# An antibody Fv against a lipocalin-like protein from Sphingobacterium

The surface covered by this antibody Fv lay across several β-strands and a proline-rich loop of its target, a lipocalin-like protein from Sphingobacterium. Acidic, basic and nonpolar side chains sat close together there. All structures and binding effects described here were computed, and none was measured.

Target sequence: MKKTIFNLFVLILTFSMVGCKKDQISDKPISERILGKWTFVSQATETLEPPNPPKVKTKPGETGDYIDFRQDGIIYYVINSSDERQDDYKLNGAEIDIDGGTYTIIELTETSFIMRSIEQEDDITYTTTITLRK

Starting design: VH: EVQLVESGGGLVKPGGSLRLSCAASGFLFSFIWMSWVRQTPEKRLEWVATIGSSGDNIYFPDSVQGRFTISRDNAKNSLYLQMNSLRAEDTAVYYCARGIFGIFPDGRDSWGQGTTVTVSS VL: DIVMTQTPLSLSVTPGQPASISCKSSQSLLDRYGDNELNWYLQKPGQSPQLLIYLASDRASGVPDRFSGSGSGTDFTLKISRVEAEDVGVYYCLQLLQLPITFGGGTKVEIK

Structure prediction before any mutation:
């Protein structure tokens, strides 16, 4: 039940402008920008089952928790102060598949990496948001 | 730094209207559920409205249903409360809040400093 | 609507002594996942409310460990193990199990 099959559709509108110059277009591809060791800040799980109020649980990261995205398609991670574990990941555009779950990259800057998974089962929507920071 | 700044409060006669605004900064506003909560002169806290991150999933208590409208403009990081058919019992300090419902990327709630609405003849 | 009742209405405490605040709900706040949907807030003088405790017993980020929440179902308690001057204000509980979400009437804590 926790697997996510929904994608957030990112509409990329390429036109006009605020920034007049092209230095913002020289950004590295997403596959390079996600690499490295990101501090695990939190996991938020939202359950929406109308007419009930939304339910939100936020699990903050513990000191030393991280997700390290390596170039070979493997993440190494410590969450909840566990032993280090690893899983395969696959990047396709703004989507990341990790161990059968699909996440959409919602924000990716030099210091902030937020990804979100949305799963719907019958009338219940489960939204998982993982917040990472460098 | 997370900031929520309310504005638009004032003195209004019964039956009148006001529109409150909340300017948000320091967090990813477009991913966060937002709420309005008010505090009466007797210091009671009352939930007033909640809106989902995309502007859908809107909730009100019966006391304001049909009179108040909540909206947001994610491009401007702004939350609004349109209050119509105001009554004396709507007199309160109105707070804009994140973290009542919705997702907290940084694990914290935040309330603004409030804006005062006084409904009096 | 779920009615939230706080006792006492006010509490005068010697600095360094413990304080205890009760919050009772007219219905169980235990949800289908086994969580008690009950938050505690503190409003210090001249400030807006701030979250102290969520899910009855979990401390919000940055909240000192002298604050603890306990209870289940309909009976909940906030304890301050050693009251300090900065703990003065009005404490509110909030239920999030059922719409409309509802606050308790508040408990004023002051130093004597």
């Amino acid at each position: 039940m926790k697997k996510t099959i929904f994608n957030l559709f990112v509409l990329i509108l390429t036109f006009s402008m605020v920034g007049c110059k092209k230095d913002q277009i020289s950004d590295k591809p997403i596959s390079e920008r996600i690499l490295g060791k990101w501090t695990f800040v939190s996991q938020a799980t939202e359950t929406l089952e109308p007419p009930n109020p939304p339910k939100v649980k936020t699990k903050p990261g513990e000191t030393g928790d991280y997700i390290d995205f390596r170039q070979d398609g493997i993440i190494y991670y410590v969450i909840n102060s566990s032993d280090e574990r690893q899983d395969d990941y696959k990047l396709n555009g703004a989507e990341i598949d990790i161990d059968g779950g699909t996440y959409t990259i919602i924000e990716l800057t030099e210091t902030s990496f937020i990804m979100r998974s949305i799963e719907q089962e019958d009338d219940i929507t489960y939204t998982t948001t993982i917040t990472l920071r460098k | 730094e997370v900031q929520l700044v309310e504005s638009g409060g004032g003195l209004v006669k019964p039956g009148g209207s006001l529109r409150l605004s909340c300017a948000a900064s320091g967090f990813l506003f477009s991913f966060i559920w937002m709420s309005w909560v008010r505090q009466t002169p007797e210091k009671r806290l009352e939930w007033v409205a909640t809106i989902g991150s995309s502007g859908d999933n809107i909730y009100f208590p019966d006391s304001v249903q049909g009179r108040f409208t909540i909206s947001r403009d994610n491009a401007k990081n702004s939350l609004y409360l349109q209050m119509n058919s105001l009554r004396a019992e709507d007199t309160a300090v109105y707070y804009c809040a994140r973290g009542i419902f919705g997702i907290f990327p940084d694990g914290r709630d935040s309330w603004g400093q409030g804006t005062t609405v006084t409904v009096s003849s | 609507d779920i009615v939230m009742t706080q006792t006492p209405l006010s509490l005068s405490v010697t600095p360094g002594q413990p304080a205890s605040i009760s919050c009772k709900s007219s219905q169980s706040l235990l949800d289908r996942y086994g969580d008690n949907e009950l938050n505690w807030y503190l409003q210090k003088p001249g400030q807006s409310p701030q979250l102290l405790i969520y899910l009855a017993s979990d401390r919000a980020s940055g909240v000192p460990d002298r604050f603890s929440g306990s209870g289940s179902g309909t009976d909940f308690t906030l304890k301050i193990s050693r009251v300090e001057a900065e703990d003065v204000g009005v404490y509110y509980c909030l239920q999030l199990l059922q719409l409309p979400i509802t606050f308790g009437g508040g408990t004023k804590v002051e130093i004597k």

Residues are numbered sequentially along each chain, not by an antibody convention. Binder residues are labelled heavy or light, and all others belong to the target. Each mutant was made from, and compared with, the best design up to that point, called the working design.

## 1. Light Tyr33→Trp and light Asp35→Tyr

The CDR-L1 double mutant, light Tyr33→Trp with light Asp35→Tyr, was predicted to bind more weakly than the starting design. The tyrosine had only grazed Thr47 and Tyr126 of the target, while the aspartate had formed a salt bridge with Lys57. The mutant could not be placed on the target with confidence. Lost charge or added bulk may have been responsible, and neither mutation was kept.

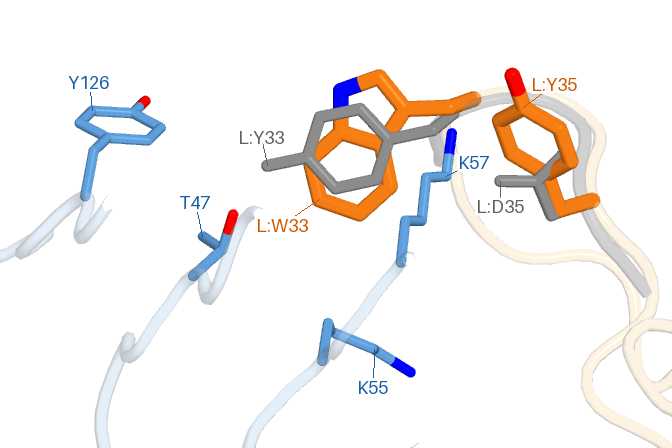
Light Tyr33→Trp and light Asp35→Tyr laid onto the earlier pose, with old side chains in gray, new ones in orange, and target Thr47, Lys55, Lys57 and Tyr126 in blue. Dashes in these pictures mark polar contacts in a single prediction; the discussion ignores those that don't recur across predictions.

## 2. Light Tyr33→Leu

Light Tyr33→Leu, made alone, scored below the starting design and was discarded. Leucine remained hydrophobic but lacked the ring and hydroxyl of tyrosine, and no reliable pose emerged. The tyrosine's faint contacts with Thr47 and Tyr126 did not readily explain this sensitivity.

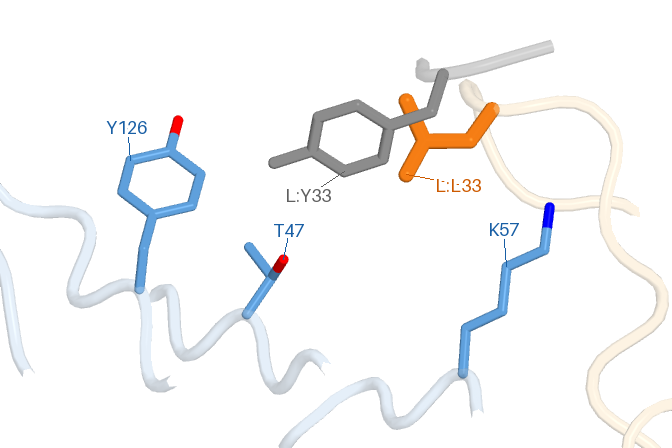
Light Tyr33→Leu with target Thr47, Lys57 and Tyr126.

## 3. Light Asp31→Glu

Predicted binding was reduced by light Asp31→Glu in CDR-L1, so the starting design stood. The aspartate had been marginally in contact with Lys55, and the mutant's placement was uncertain. Because the charge was conserved, the extra methylene may have been a poor fit for the local geometry.

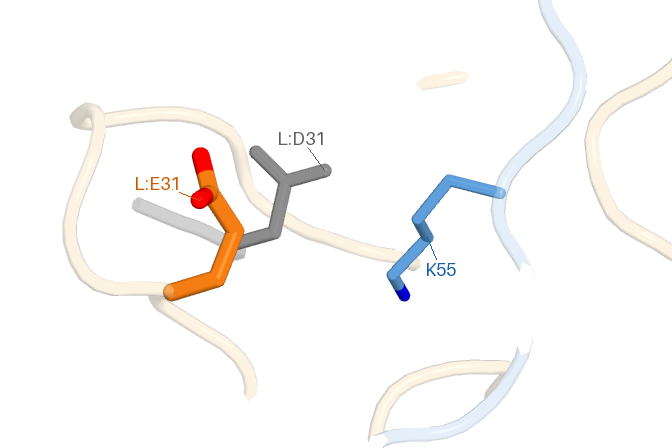
Light Asp31→Glu with target Lys55.

## 4. Heavy Pro105→Glu and light Leu97→Ala

Heavy Pro105→Glu in CDR-H3, together with light Leu97→Ala in CDR-L3, came out ahead in the prediction. The proline had brushed Val41 and Ser42, whereas the glutamate lay at the fringe of Thr58, Lys59 and Pro60. Light residue 97 made only slight contact with Pro53 in either form.

Elsewhere, heavy Trp33 came to rest against Val56 and heavy Phe104 against Thr58. Removing proline's backbone constraint may have let CDR-H3 settle along this strand, although the two mutations were not separated. Both entered the working design.

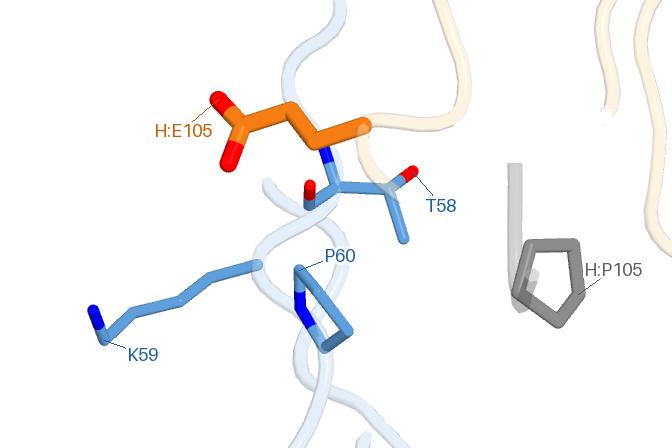
Heavy Pro105→Glu with target Thr58, Lys59 and Pro60, the old binder laid onto the new pose.

## 5. Heavy Tyr59→Phe

Heavy Tyr59→Phe in CDR-H2 left predicted binding essentially unchanged and was not adopted. Either ring lay against Pro54, suggesting that the hydroxyl contributed little. Heavy Phe31 gained contact with Ile106, while heavy Trp33 parted from Val56 and heavy Phe104 from Thr58.

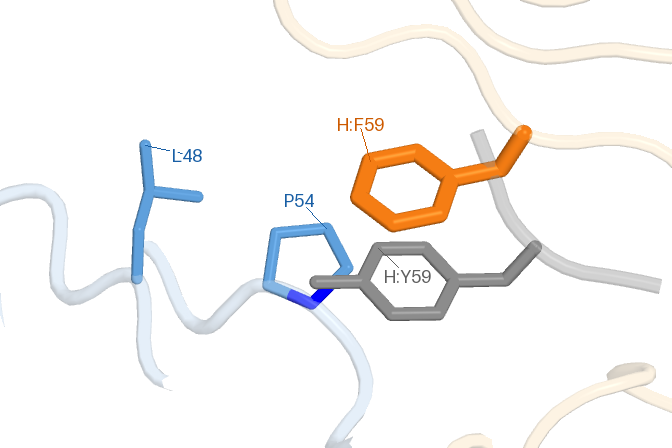
Heavy Tyr59→Phe with target Leu48 and Pro54.

## 6. Light Asp35→Asn

The light Asp35→Asn mutant scored about level with the working design. Although the aspartate had paired with Lys57 in the starting complex, it had no persistent target contact at this stage, and neither did asparagine. Removing an unpaired charge apparently cost little. The aspartate was retained.

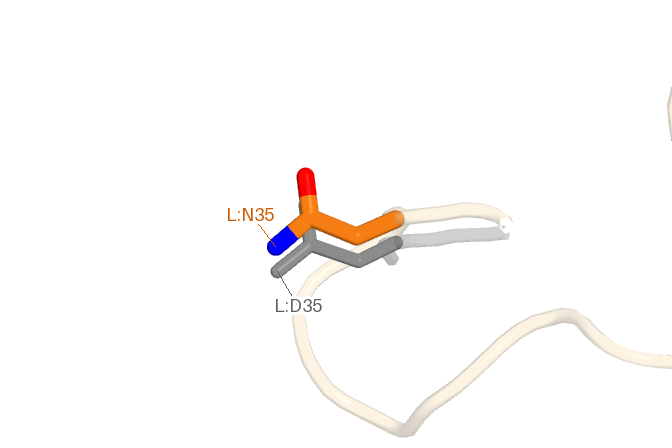
Light Asp35→Asn, the old binder laid onto the new pose, with no target residue near enough to be drawn.

## 7. Heavy Phe31→Leu

With heavy Phe31→Leu in CDR-H1, the Fv was predicted to bind more tightly. Phenylalanine had leaned on Ile114, whereas leucine reached both Ile114 and Thr131. The pose shifted, and heavy Phe104 lost its contact with Thr58. A smaller, branched side chain may have fitted these strands better than a flat ring. The mutation was carried forward.

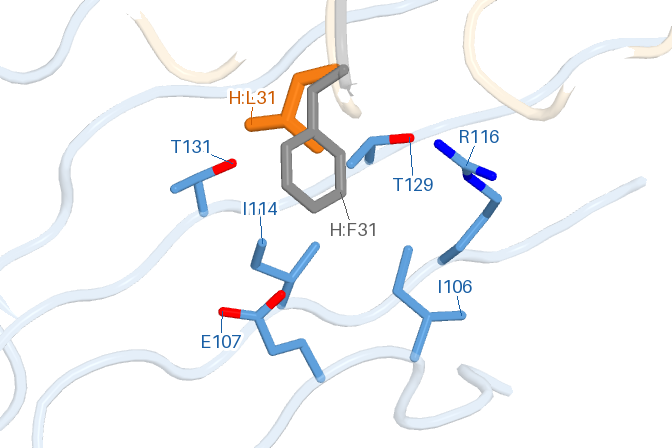
Heavy Phe31→Leu with target Ile106, Glu107, Ile114, Arg116, Thr129 and Thr131.

## 8. Light Leu99→Trp

Light Leu99→Trp in CDR-L3 was predicted to improve binding and joined the working design. Leucine had covered Pro53, but the indole extended over Pro54 as well. Proline rings stack favorably on aromatic faces, which offered a plausible reason for the gain.

The pose also moved, bringing heavy Phe101 against Pro53 and separating heavy Trp33 from Val56. Heavy Leu31 left Ile114 and Thr131 to lie against Arg116, to which its backbone formed a hydrogen bond. Part of the benefit may therefore have arisen away from the mutated site.

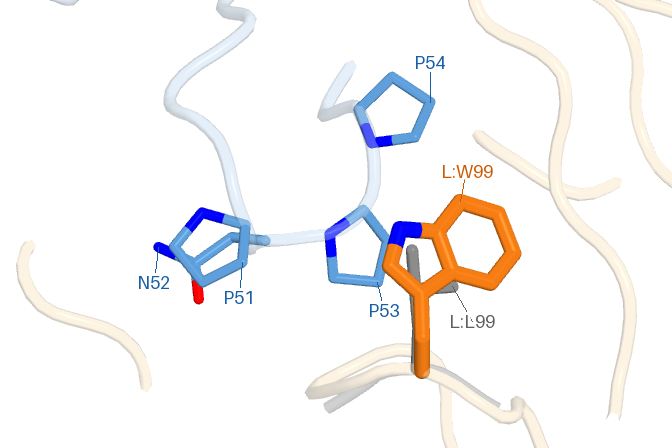
Light Leu99→Trp with target Pro51, Asn52, Pro53 and Pro54.

## 9. Heavy Trp33→Arg

Heavy Trp33→Arg in CDR-H1 came out behind in the prediction and was dropped. Tryptophan had donated a hydrogen bond to Glu46 while fitting against Glu46, Leu48 and Pro54. Arginine formed a salt bridge with Glu46 and still met Pro54, but gave up the remaining nonpolar contact. The ion pair apparently could not replace the broad indole surface, even with new contacts from light Glu37 to Lys55 and from light Ile101 to Pro53.

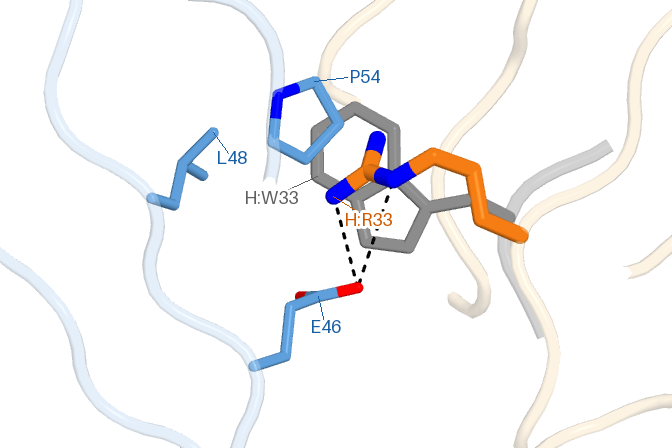
Heavy Trp33→Arg with target Glu46, Leu48 and Pro54.

## 10. Heavy Phe104→Gly

Predicted binding was about the same after heavy Phe104→Gly in CDR-H3. The ring's contact with Val56 disappeared, as did the main-chain hydrogen bond between heavy Phe101 and Val56, while heavy Leu31 regained Ile114. Either the lost interactions were worth little or the gain offset them. The working design kept its phenylalanine.

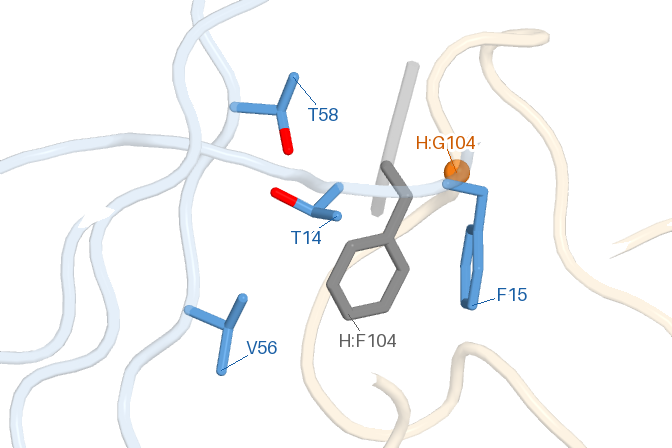
Heavy Phe104→Gly with target Thr14, Phe15, Val56 and Thr58.

## 11. Heavy Glu105→Pro and light Trp99→Asn

The mutant combining heavy Glu105→Pro with light Trp99→Asn scored far below the working design and was rejected. The glutamate had by now only skimmed Ser42, Thr131 and Arg133, and the restored proline sat against Thr58. Asparagine hydrogen-bonded to the backbone of Pro51 and still met Pro53, but no longer covered Pro54.

Heavy Leu31 also lost its interactions with Arg116, and light Asp35 its close fit against Lys55. Removal of the indole was a likely contributor, but the returning proline could have shared in the effect.

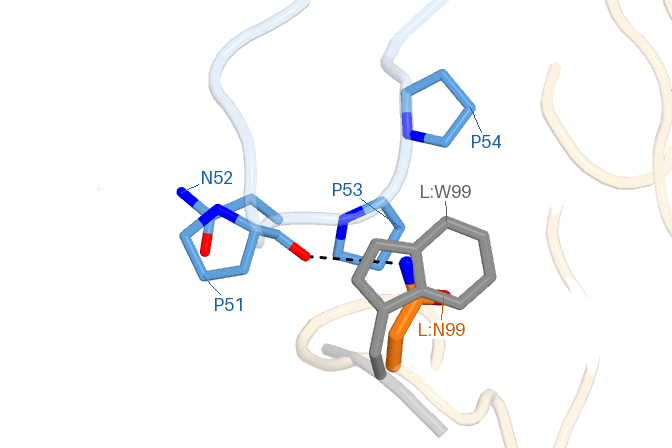
Light Trp99→Asn with target Pro51, Asn52, Pro53 and Pro54.

## 12. Light Arg32→Ser and light Glu37→Gln

Together, light Arg32→Ser and light Glu37→Gln were predicted to impair binding, and neither was kept. These CDR-L1 residues had formed salt bridges, the arginine with Glu49, along which it also lay, and the glutamate with Lys55. Their neutral replacements scarcely reached those partners, and heavy Phe104 lost contact with Val56. Charge pairing thus appeared to matter, although the share of each bridge remained unknown.

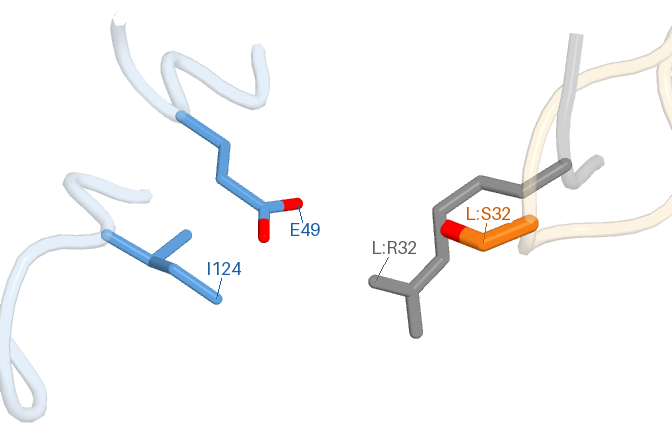
Light Arg32→Ser with target Glu49 and Ile124.

## 13. Heavy Ile32→Val

Heavy Ile32→Val in CDR-H1 made no appreciable difference to predicted binding and was not carried forward. Neither side chain engaged the target consistently, which probably explained why one carbon fewer was tolerated. A contact between light Tyr33 and Thr47 lapsed without evident cost.

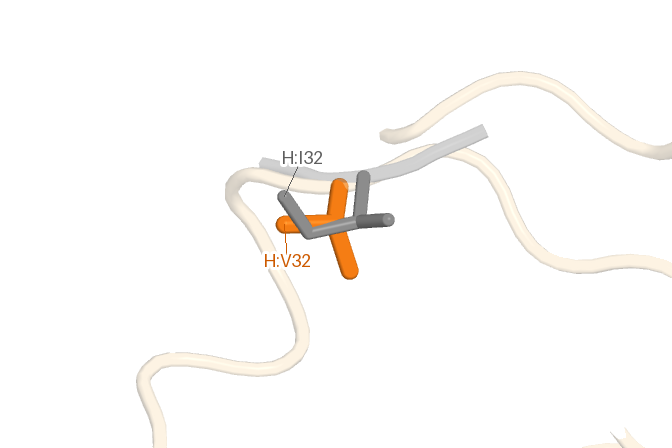
Heavy Ile32→Val, with no target residue near enough to be drawn.

## 14. Light Asp31→Asn

The light Asp31→Asn mutant was predicted to bind more weakly and was set aside. In the working design, the aspartate now formed a salt bridge with Lys55, whereas asparagine made only glancing contact. The two side chains are nearly the same size, so the loss most likely reflected the missing charge. Taken with the earlier glutamate mutant, this suggested that both charge and length mattered here.

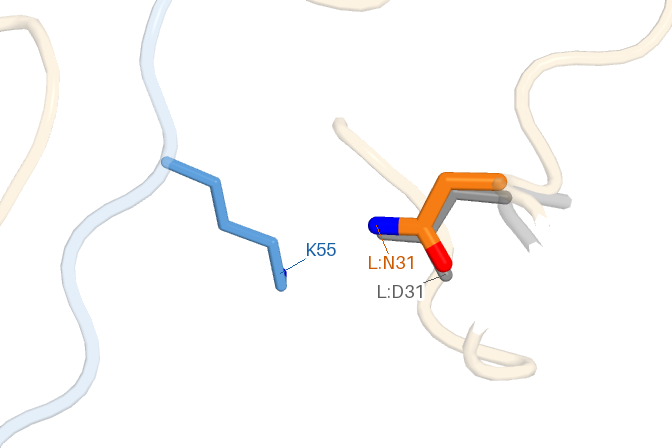
Light Asp31→Asn with target Lys55.

## 15. Heavy Phe101→Asn

Predicted binding was greatly reduced by heavy Phe101→Asn in CDR-H3. Phenylalanine had rested on Pro53 and Pro54 while its backbone hydrogen-bonded to that of Val56. Asparagine retained only a slight contact with Pro54. Heavy Phe104 also left Val56, and a new contact between light Leu55 and Lys57 did not compensate. A small polar amide was presumably a poor partner for the proline rings, and the mutation was discarded.

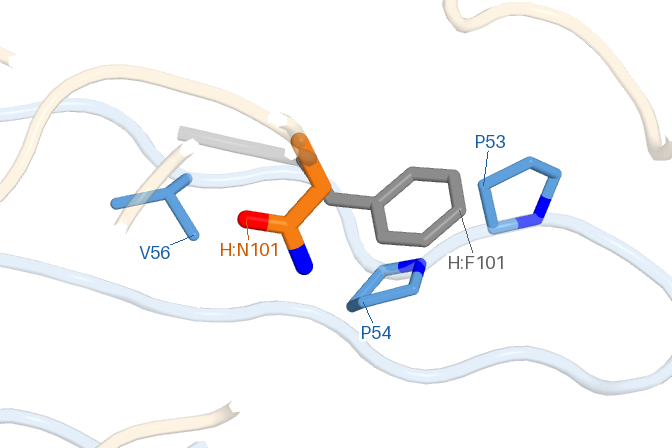
Heavy Phe101→Asn with target Pro53, Pro54 and Val56.

## 16. Heavy Phe101→Trp and light Trp99→Glu

Heavy Phe101→Trp, paired with light Trp99→Glu, came out far behind in the prediction. The new heavy-chain tryptophan still covered Pro53 and Pro54, but the light-chain glutamate only grazed Pro53. The main-chain bond to Val56 passed from heavy residue 101 to heavy Ile103, which lost its bond to Thr58. Heavy Leu31 exchanged Arg116 for Ile114, and heavy Tyr59 met Pro54.

As in mutant 11, a large predicted loss accompanied a polar residue at light position 99, though neither mutant isolated that change. Neither mutation was retained.

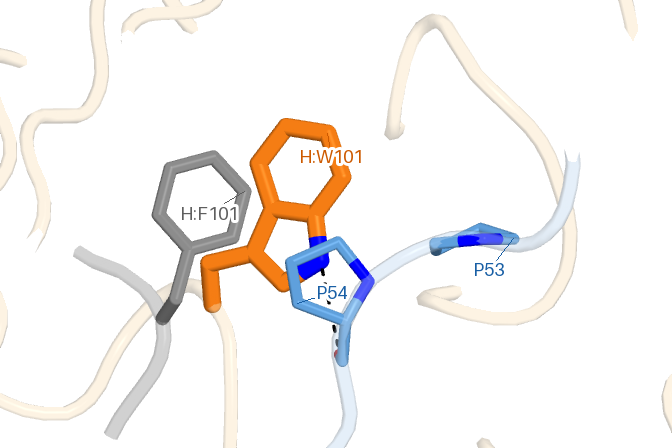
Heavy Phe101→Trp with target Pro53 and Pro54.

## The final design and the preferences of the target

The best design overall was mutant 8, which carried heavy Phe31→Leu, heavy Pro105→Glu, light Leu97→Ala and light Leu99→Trp. It was predicted to bind far more tightly than the starting design, and its interface was modelled with moderate confidence.

Final design: VH: EVQLVESGGGLVKPGGSLRLSCAASGFLFSLIWMSWVRQTPEKRLEWVATIGSSGDNIYFPDSVQGRFTISRDNAKNSLYLQMNSLRAEDTAVYYCARGIFGIFEDGRDSWGQGTTVTVSS VL: DIVMTQTPLSLSVTPGQPASISCKSSQSLLDRYGDNELNWYLQKPGQSPQLLIYLASDRASGVPDRFSGSGSGTDFTLKISRVEAEDVGVYYCLQLAQWPITFGGGTKVEIK

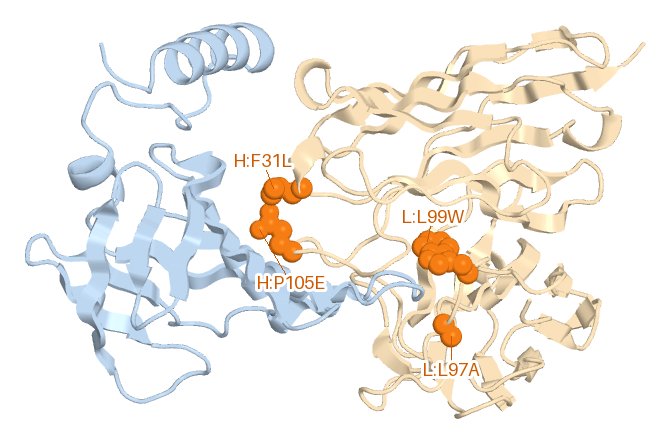
The whole final complex, with the target in pale blue, the binder in pale orange, and side chains that differ from the start as orange spheres.

The predictions favored aromatic cover for the target's Pro53 and Pro54, supplied by heavy Phe101 and light Trp99. Heavy Trp33 extended that cover from Pro54 to Leu48 and hydrogen-bonded to Glu46. At heavy position 31, leucine was preferred to phenylalanine and finally lay against Ile106 and Arg116. The CDR-H3 backbone bonded to Val56 and Thr58, while heavy Glu105 and light Ala97 were supported only as a pair.

In CDR-L1, the predictions favored complementary charges: light Arg32 opposite Glu49, and light Asp31 and light Glu37 around Lys55. Light Tyr33, beside Thr47 and Lys55, was preferred to leucine. Light Asp35 bridged to Lys55 and Lys57 in the final model, but had been mutated alone only when it lacked a partner. Heavy positions 32, 59 and 104 tolerated the substitutions tried.

On this computed evidence, the changes to avoid were lengthening or neutralizing light Asp31, removing the charges of light Arg32 and light Glu37 together and, above all, putting polar or charged side chains in place of the aromatic rings at heavy 33, heavy 101 and light 99, even where a new hydrogen bond or salt bridge resulted.